The starting design is a nanobody directed at a DUF7811 domain-containing protein from Chlamydomonadales. Each reported effect, like each structure, comes from a computational prediction rather than a measurement.

Target sequence: MHRKQLVRPMPTWEEQSLCIGATFSVAATNGMDDTRRVSIEGFCQSVDYLFASVQDALESDLGGEVLMHERQIKSGLHEVLKLTVAVPFLFGVPPQLEVLNEAIRTGGGIVDRVRHVWLIQAGSGL

Starting nanobody: QVQLQESGGGLVQAGGSLRLSCAASGNTSSIRAMGWYRQAPGKEREFVAGIGGRLTFYADSVKGRFTISRDNAKNTVYLQMNSLKPEDTAVYYCAASVRGRYPLYWGQGTQVTVSS

Modelled complex:
């Protein structure tokens, strides 16, 4: 199945056992072009603190919102947070991405990777 | 439901100024962000300026010449366009982001023509 680009987890499972407890993936879209995402991946100590910081920046500074979130808690200390967020005007002005990245860092996130991701076929037509 | 109405477009000489307005009506309490896009003939619609929460954003091509502002009591955003150039000629569209809705809401557009 290659209809979507999958964001590969970083680090590997062995590397995650050496992490401080959690990984995150934030997929951002601008509300105009839902086939484009910016994926921000990394590590954090607290998924709750990271989520709160991102949500606050979206609502207070960017005019965005959290669209979807998933949390998984596995045996031991490993947590995975996946967010999909709306950031109005994202692809027309680079400073919105910088604000989102800073919110992640303020929330205790360590940004490892930022990627532009294209969803080749979303649903039945595209 | 949110409706957006642009006004203030027109013909202006290069170097001149115009002020665009966009009034929002309907369920305006759910609007999270408002902004402006423009589309010249034969080109894709491009971002011009926006107000998210506390922050404003500008395309590089208009920084220093255009200023976006908002009157929350009137649910209206304004685009002050100074030092206009012929390349600013386009239909200008107001856009709004609404809580829980994807994609953006759009106005009908207002024509701005900058003559040399």
């Amino acid at each position: 199945m290659h209809r979507k680009q999958l964001v590969r987890p970083m680090p590997t499972w062995e590397e995650q056992s050496l992490c401080i407890g959690a990984t995150f993936s934030v997929a951002a879209t601008n509300g105009m072009d839902d086939t484009r995402r910016v994926s921000i991946e990394g590590f954090c100590q607290s998924v709750d603190y990271l989520f709160a910081s991102v949500q606050d920046a979206l609502e207070s500074d960017l005019g965005g919102e959290v669209l979807m979130h998933e949390r998984q808690i596995k045996s031991g200390l490993h947590e995975v947070l996946k967010l999909t967020v709306a950031v109005p005007f994202l692809f027309g002005v680079p400073p919105q991405l910088e604000v989102l990245n800073e919110a992640i860092r303020t929330g205790g996130g360590i940004v490892d990777r930022v990627r532009h991701v294209w969803l080749i076929q979303a649903g039945s037509g595209l | 439901q949110v409706q957006l109405q642009e006004s203030g477009g027109g013909l202006v000489q290069a170097g001149g100024s115009l002020r665009l307005s966009c009034a929002a009506s309907g369920n305006t309490s759910s609007i999270r962000a408002m902004g402006w896009y423009r589309q010249a003939p034969g080109k894709e619609r491009e971002f011009v300026a926006g107000i998210g929460g506390r922050l404003t954003f500008y395309a590089d091509s208009v920084k220093g010449r255009f200023t976006i502002s908002r009157d929350n009591a009137k649910n209206t955003v304004y685009l002050q366009m100074n030092s206009l150039k012929p390349e600013d000629t386009a239909v200008y569209y107001c856009a709004a982001s609404v809580r829980g809705r994807y994609p953006l809401y759009w106005g009908q557009g207002t024509q701005v023509t900058v003559s040399s």

Numbering is sequential along each chain, not by an antibody scheme. The binder's CDR1 lies against target Gly63 to Glu65, Pro88 and Phe89. CDR2 meets helical target residues Ser60, Asp61 and Gln96, while CDR3 reaches target Thr29, Gly31 and Glu65. Framework residues Tyr37, Phe47 and Trp106 together cover target Met32 and Phe89. Each design mutates the incumbent, the best binder so far.

## Design 1: position 55

Mutating Leu55 to Tyr in CDR2 sharply decreases predicted affinity. The leucine rests against target Asp61 and Val99, whereas the mutant has no reliably modelled binding position. A larger, more rigid ring may not fit this space. The starting design remains the incumbent.

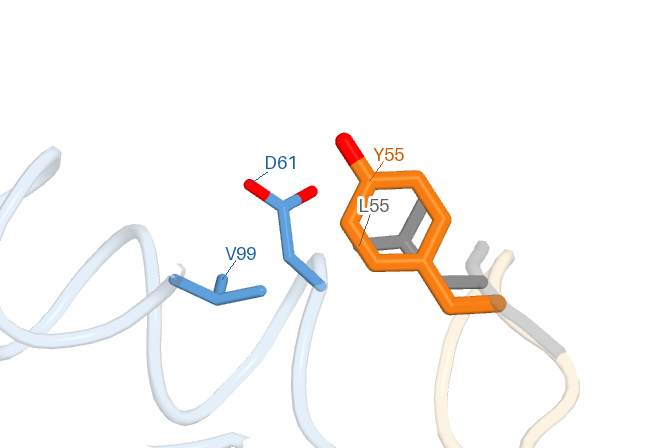
Leu55 to Tyr beside target Asp61 and Val99, with the old side chain gray, the new one orange and target residues blue. Throughout, dashed lines are the polar contacts of just the one model drawn; the text follows the consensus of the predictions, so the two can differ.

## Design 2: position 34

With Met34 to Pro in CDR1, predicted affinity increases. Both residues only graze target Phe89, so direct contact does not explain the gain. Elsewhere, binder Arg32 and Arg99 form salt bridges with target Glu59, and binder Phe57 reaches target Phe89. Binder Tyr37, Arg54 and Ser97 lose their packing against target Phe89, Ser60 and Pro88, respectively. Proline restricts the backbone and may settle CDR1 into a favorable shape. This design becomes the incumbent.

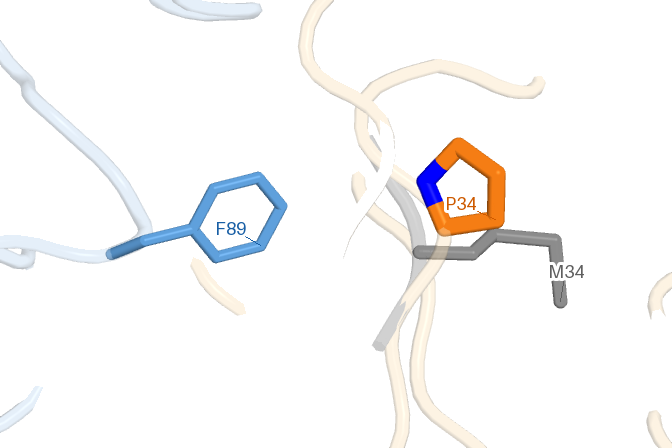
Met34 to Pro near target Phe89.

## Design 3: positions 34, 53, 54 and 99

Pro34 to Leu, Gly53 to Val, Arg54 to Lys and Arg99 to Tyr together cause a large decrease in predicted affinity. In the incumbent, Arg54 in CDR2 pairs with target Asp61, and Arg99 in CDR3 with target Glu59 and Glu65. Lysine keeps the positive charge, but tyrosine cannot form salt bridges. The design also removes the proline and adds bulk near target Ser60. Its placement is uncertain, and no single mutation can be blamed.

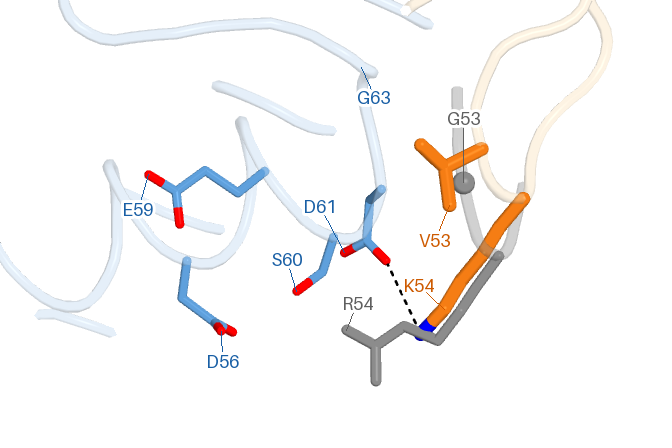
Arg54 to Lys and Gly53 to Val, with target Asp56, Glu59, Ser60, Asp61 and Gly63.

## Design 4: position 52

Gly52 to Gln in CDR2 decreases predicted affinity steeply. The glycine makes a backbone-to-backbone hydrogen bond with target Gly63, and the mutant cannot be placed with confidence. Such a close approach of the main chains probably leaves little room for a side chain.

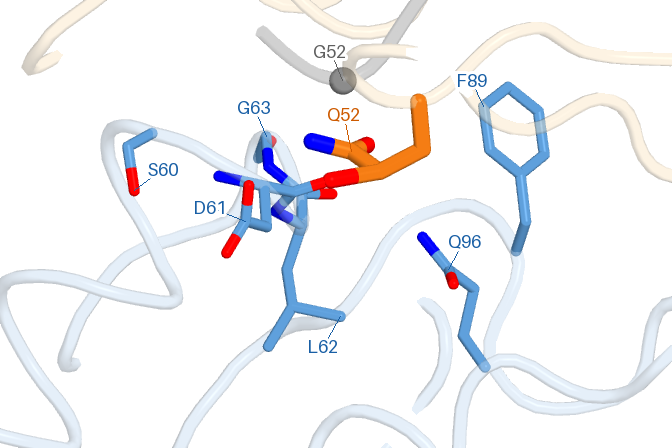
Gly52 to Gln among target Ser60 to Gly63, Phe89 and Gln96.

## Design 5: positions 33, 52, 57 and 103

Combining Ala33 to Asn, Gly52 to Ala, Phe57 to Ile and Pro103 to Asn greatly decreases predicted affinity. In the incumbent, Ala33 sits against target Gly63, Pro88 and Phe89, Phe57 covers target Phe89, Val93 and Gln96, and Pro103 brushes target Gly31. Losing the aromatic ring or crowding position 52 could each matter, but this design gives no dependable complex and cannot separate them.

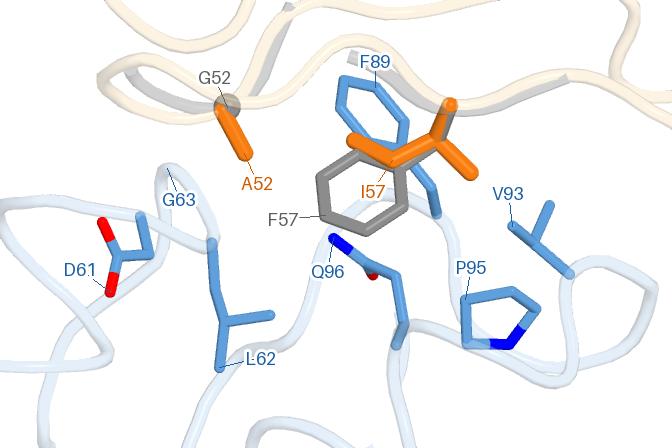
Phe57 to Ile and Gly52 to Ala, laid onto the earlier pose near target Asp61 to Gly63, Phe89, Val93 and Gln96.

## Design 6: position 52

Gly52 to Ala alone produces a large decrease in predicted affinity. One added methyl group, on the residue bonded to target Gly63, is enough to leave the binding mode unresolved. This could account for design 5 without implicating its other mutations. As glutamine fares similarly, the position seems to need glycine's small size or backbone freedom.

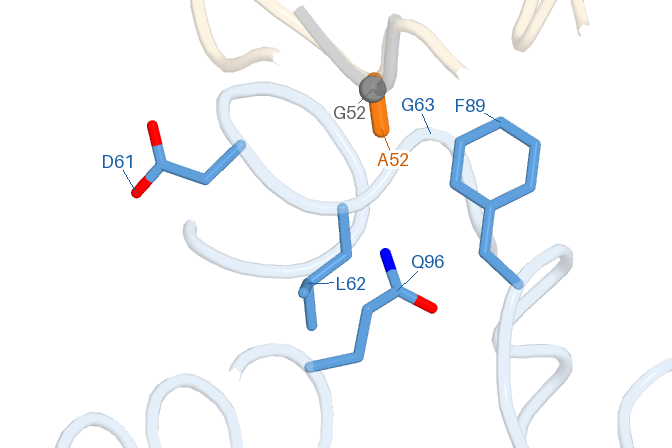
Gly52 to Ala, laid onto the earlier pose beside target Asp61 to Gly63, Phe89 and Gln96.

## Design 7: position 53

After Gly53 to Ser in CDR2, predicted affinity decreases sharply. The glycine has only marginal contact with target Ser60 and Asp61, and no trustworthy complex emerges for the mutant, so contacts explain little. The loop may need a backbone conformation that glycine adopts most easily.

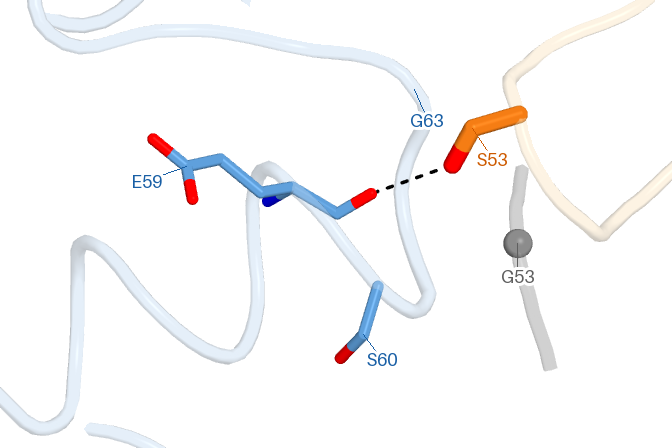
Gly53 to Ser near target Glu59, Ser60 and Gly63.

## Design 8: position 50

Gly50 to Phe, at the start of CDR2, brings a steep decrease in predicted affinity. The glycine just reaches target Phe89, and the mutant has no well-defined position on the target. The new ring may occupy space that this target side chain needs.

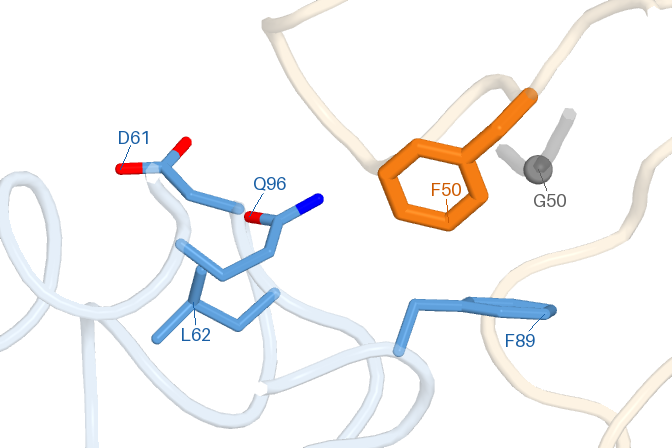
Gly50 to Phe with target Asp61, Leu62, Phe89 and Gln96.

## Design 9: positions 52, 57, 99 and 102

Under Gly52 to His, Phe57 to Tyr, Arg99 to Tyr and Tyr102 to Leu, predicted affinity decreases greatly. The incumbent's Tyr102 in CDR3 lies against target Gly31, Glu65 and Ala86. The design removes that ring and the charge of Arg99, and its placement is unreliable. The earlier single mutations suggest that replacing Gly52 could suffice to explain the result.

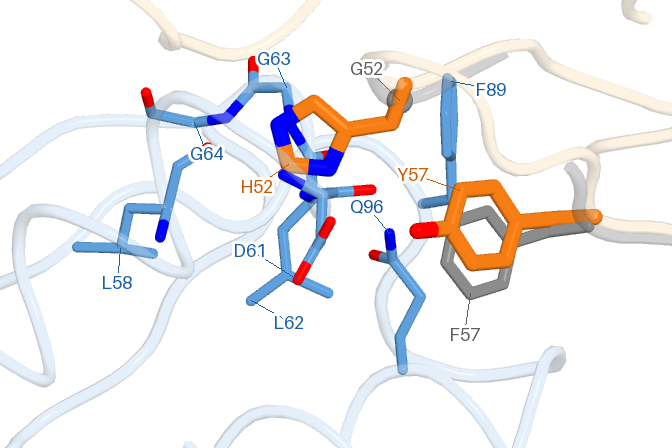
Gly52 to His and Phe57 to Tyr, laid onto the earlier pose near target Asp61 to Gly64, Phe89 and Gln96.

## Design 10: position 54

Arg54 to Val in CDR2 decreases predicted affinity, though less than the preceding losses. Valine keeps the backbone hydrogen bond with target Ser60 but loses the salt bridge with target Asp61. The charge pair therefore appears useful, although the binder still docks without it. Design 2 remains the incumbent.

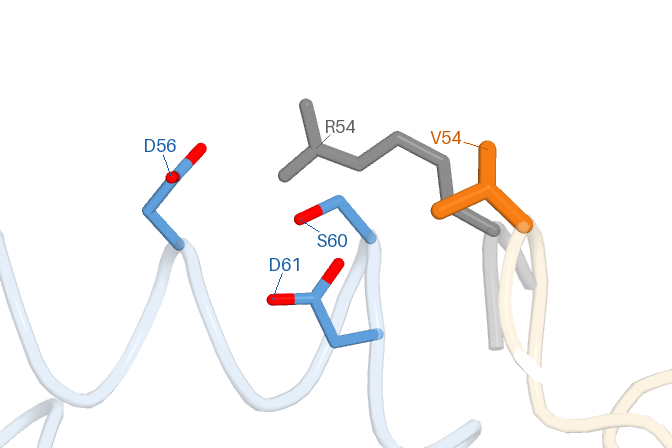
Arg54 to Val beside target Asp56, Ser60 and Asp61.

## Design 11: positions 32, 50, 51 and 58

The set Arg32 to Lys, Gly50 to Leu, Ile51 to Thr and Tyr58 to Trp yields a large decrease in predicted affinity. Arg32 pairs with target Glu59 and hydrogen-bonds to the backbone of target Gly64, a combination lysine may not reproduce. The other residues, all in CDR2, only skim target Phe89 or Val93. Bulk at position 50 is a plausible cause, as in design 8, but the complex is too uncertain to tell.

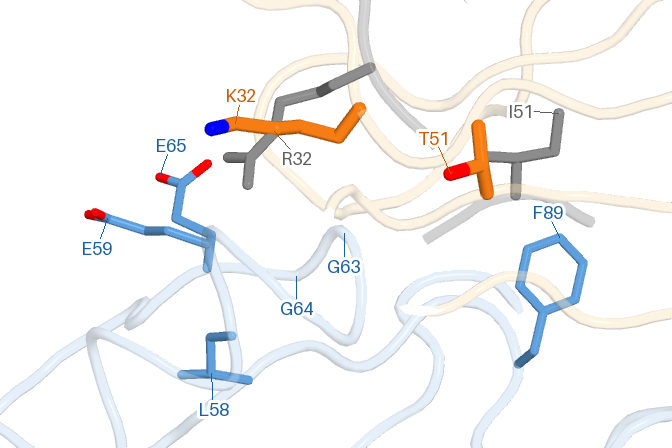
Arg32 to Lys and Ile51 to Thr, with target Glu59, Gly63 to Glu65 and Phe89.

## Design 12: position 33

Ala33 to Pro in CDR1 strongly decreases predicted affinity. Alanine nestles against target Gly63, Pro88 and Phe89, while the mutant finds no convincing fit. A second proline directly before Pro34 may distort the loop.

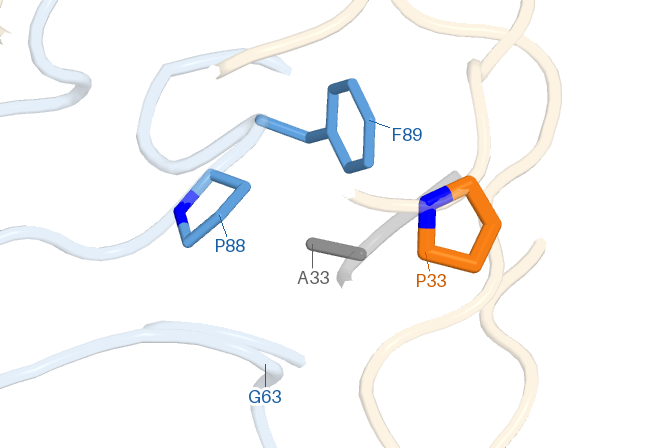
Ala33 to Pro against target Gly63, Pro88 and Phe89.

## Design 13: positions 32, 52, 55 and 57

With Arg32 to Thr, Gly52 to His, Leu55 to Tyr and Phe57 to Leu, predicted affinity decreases steeply. Threonine cannot keep the salt bridge to target Glu59, and leucine offers target Phe89 no aromatic partner. The design, which cannot be reliably positioned, also replaces Gly52 and repeats the mutation of design 1, either of which might be enough.

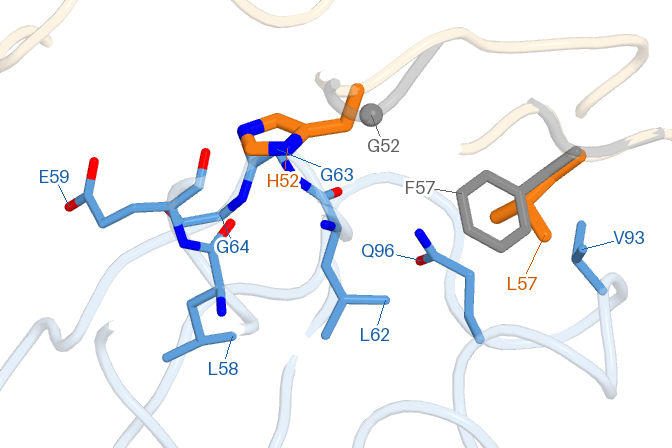
Gly52 to His and Phe57 to Leu, laid onto the earlier pose near target Leu62 to Gly64, Val93 and Gln96.

## Design 14: positions 33, 53, 102 and 103

Ala33 to His, Gly53 to Leu, Tyr102 to Glu and Pro103 to Leu jointly give a large decrease in predicted affinity. Glutamate would put a negative charge where Tyr102 touches target Glu65, inviting repulsion. Losing Gly53, already costly in design 7, is another candidate. With the binding mode unresolved, neither explanation is established.

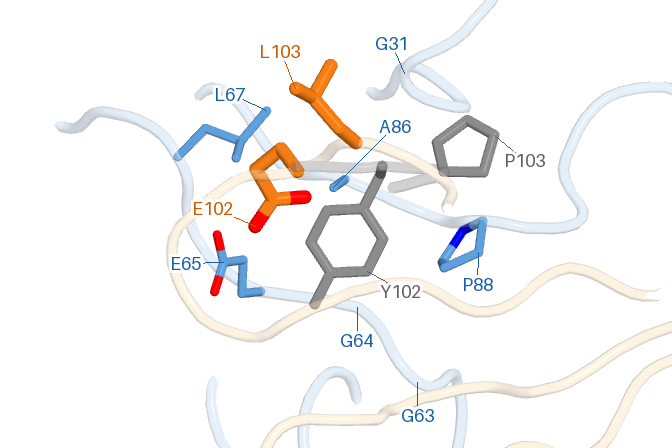
Tyr102 to Glu and Pro103 to Leu, laid onto the earlier pose near target Gly31, Glu65, Leu67 and Ala86.

## Design 15: positions 33, 97, 103 and 104

When Ala33 to Asn is combined with Ser97 to Arg, Pro103 to Ser and Leu104 to Gly in CDR3, predicted affinity increases. The binder shifts on the target. Asn33 keeps alanine's packing against target Pro88 and Phe89 and adds a hydrogen bond to the backbone of target Gly63. Neither Ser97 nor Leu104 has a stable contact in the incumbent. Arg97 now forms a salt bridge with target Glu65, hydrogen-bonds to the target Gly63 backbone and lies against target Gly31 and Ala86. Gly104 bonds backbone to backbone with target Met32, while Ser103 touches the same loop only lightly.

Elsewhere, binder Gly53 gains backbone hydrogen bonds with target Asp61 and Leu62, and binder Tyr102 reaches target Asp34. Binder Arg32 loses its bonds to target Glu59 and Gly64, as does binder Gly52 to target Gly63. The new polar contacts plausibly outweigh these losses, though no mutation can be credited individually. This design becomes the incumbent.

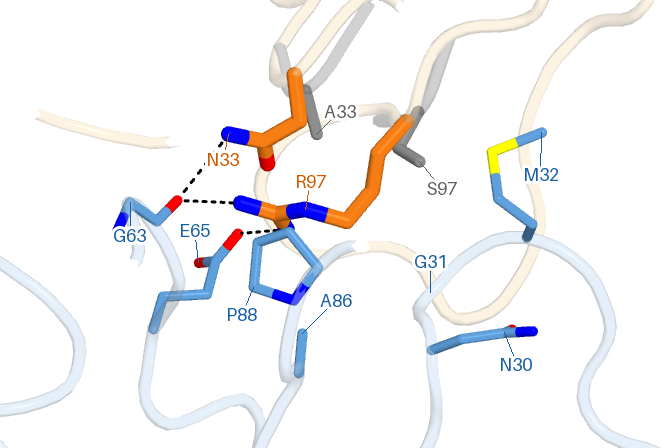
Ser97 to Arg and Ala33 to Asn, with the old binder laid onto the new pose near target Gly31, Met32, Gly63, Glu65, Ala86 and Pro88.

## What the predictions favor

Design 15 is the best overall, with a confidently modelled interface and a large increase in predicted affinity over the start. It carries Pro34 from design 2, plus Asn33, Arg97, Ser103 and Gly104.

Final nanobody: QVQLQESGGGLVQAGGSLRLSCAASGNTSSIRNPGWYRQAPGKEREFVAGIGGRLTFYADSVKGRFTISRDNAKNTVYLQMNSLKPEDTAVYYCAARVRGRYSGYWGQGTQVTVSS

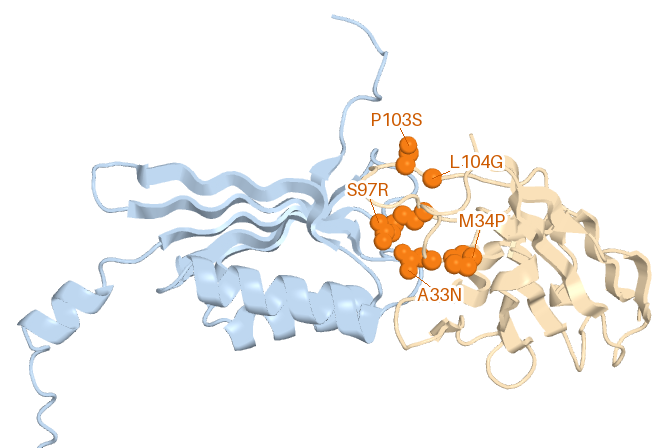
The final complex, with the target pale blue, the binder pale orange and side chains that differ from the start as orange spheres.

The predictions favor a binder that covers the target's hydrophobic loops with aromatic rings: Phe47 and Phe57 on target Phe89, and Trp106 on target Met32. Binder Tyr102 extends the interface to target Asp34, Arg37, Leu67 and Thr84. Exposed target backbone at Ser60 to Gly63 and at Met32 is met by hydrogen bonds from binder Asn33, Gly53, Arg54, Arg97 and Gly104. Arginine suits the acidic surface, with binder Arg97 opposite target Glu65 and arginine preferred over valine at position 54.

In the backgrounds tested, the predictions also favor proline at binder position 34, leucine at 55 and glycine at 50, 52 and 53. The changes to avoid are proline at 33, tyrosine at 55 and added side chains on those CDR2 glycines, where even alanine at 52 or serine at 53 greatly decreases predicted affinity.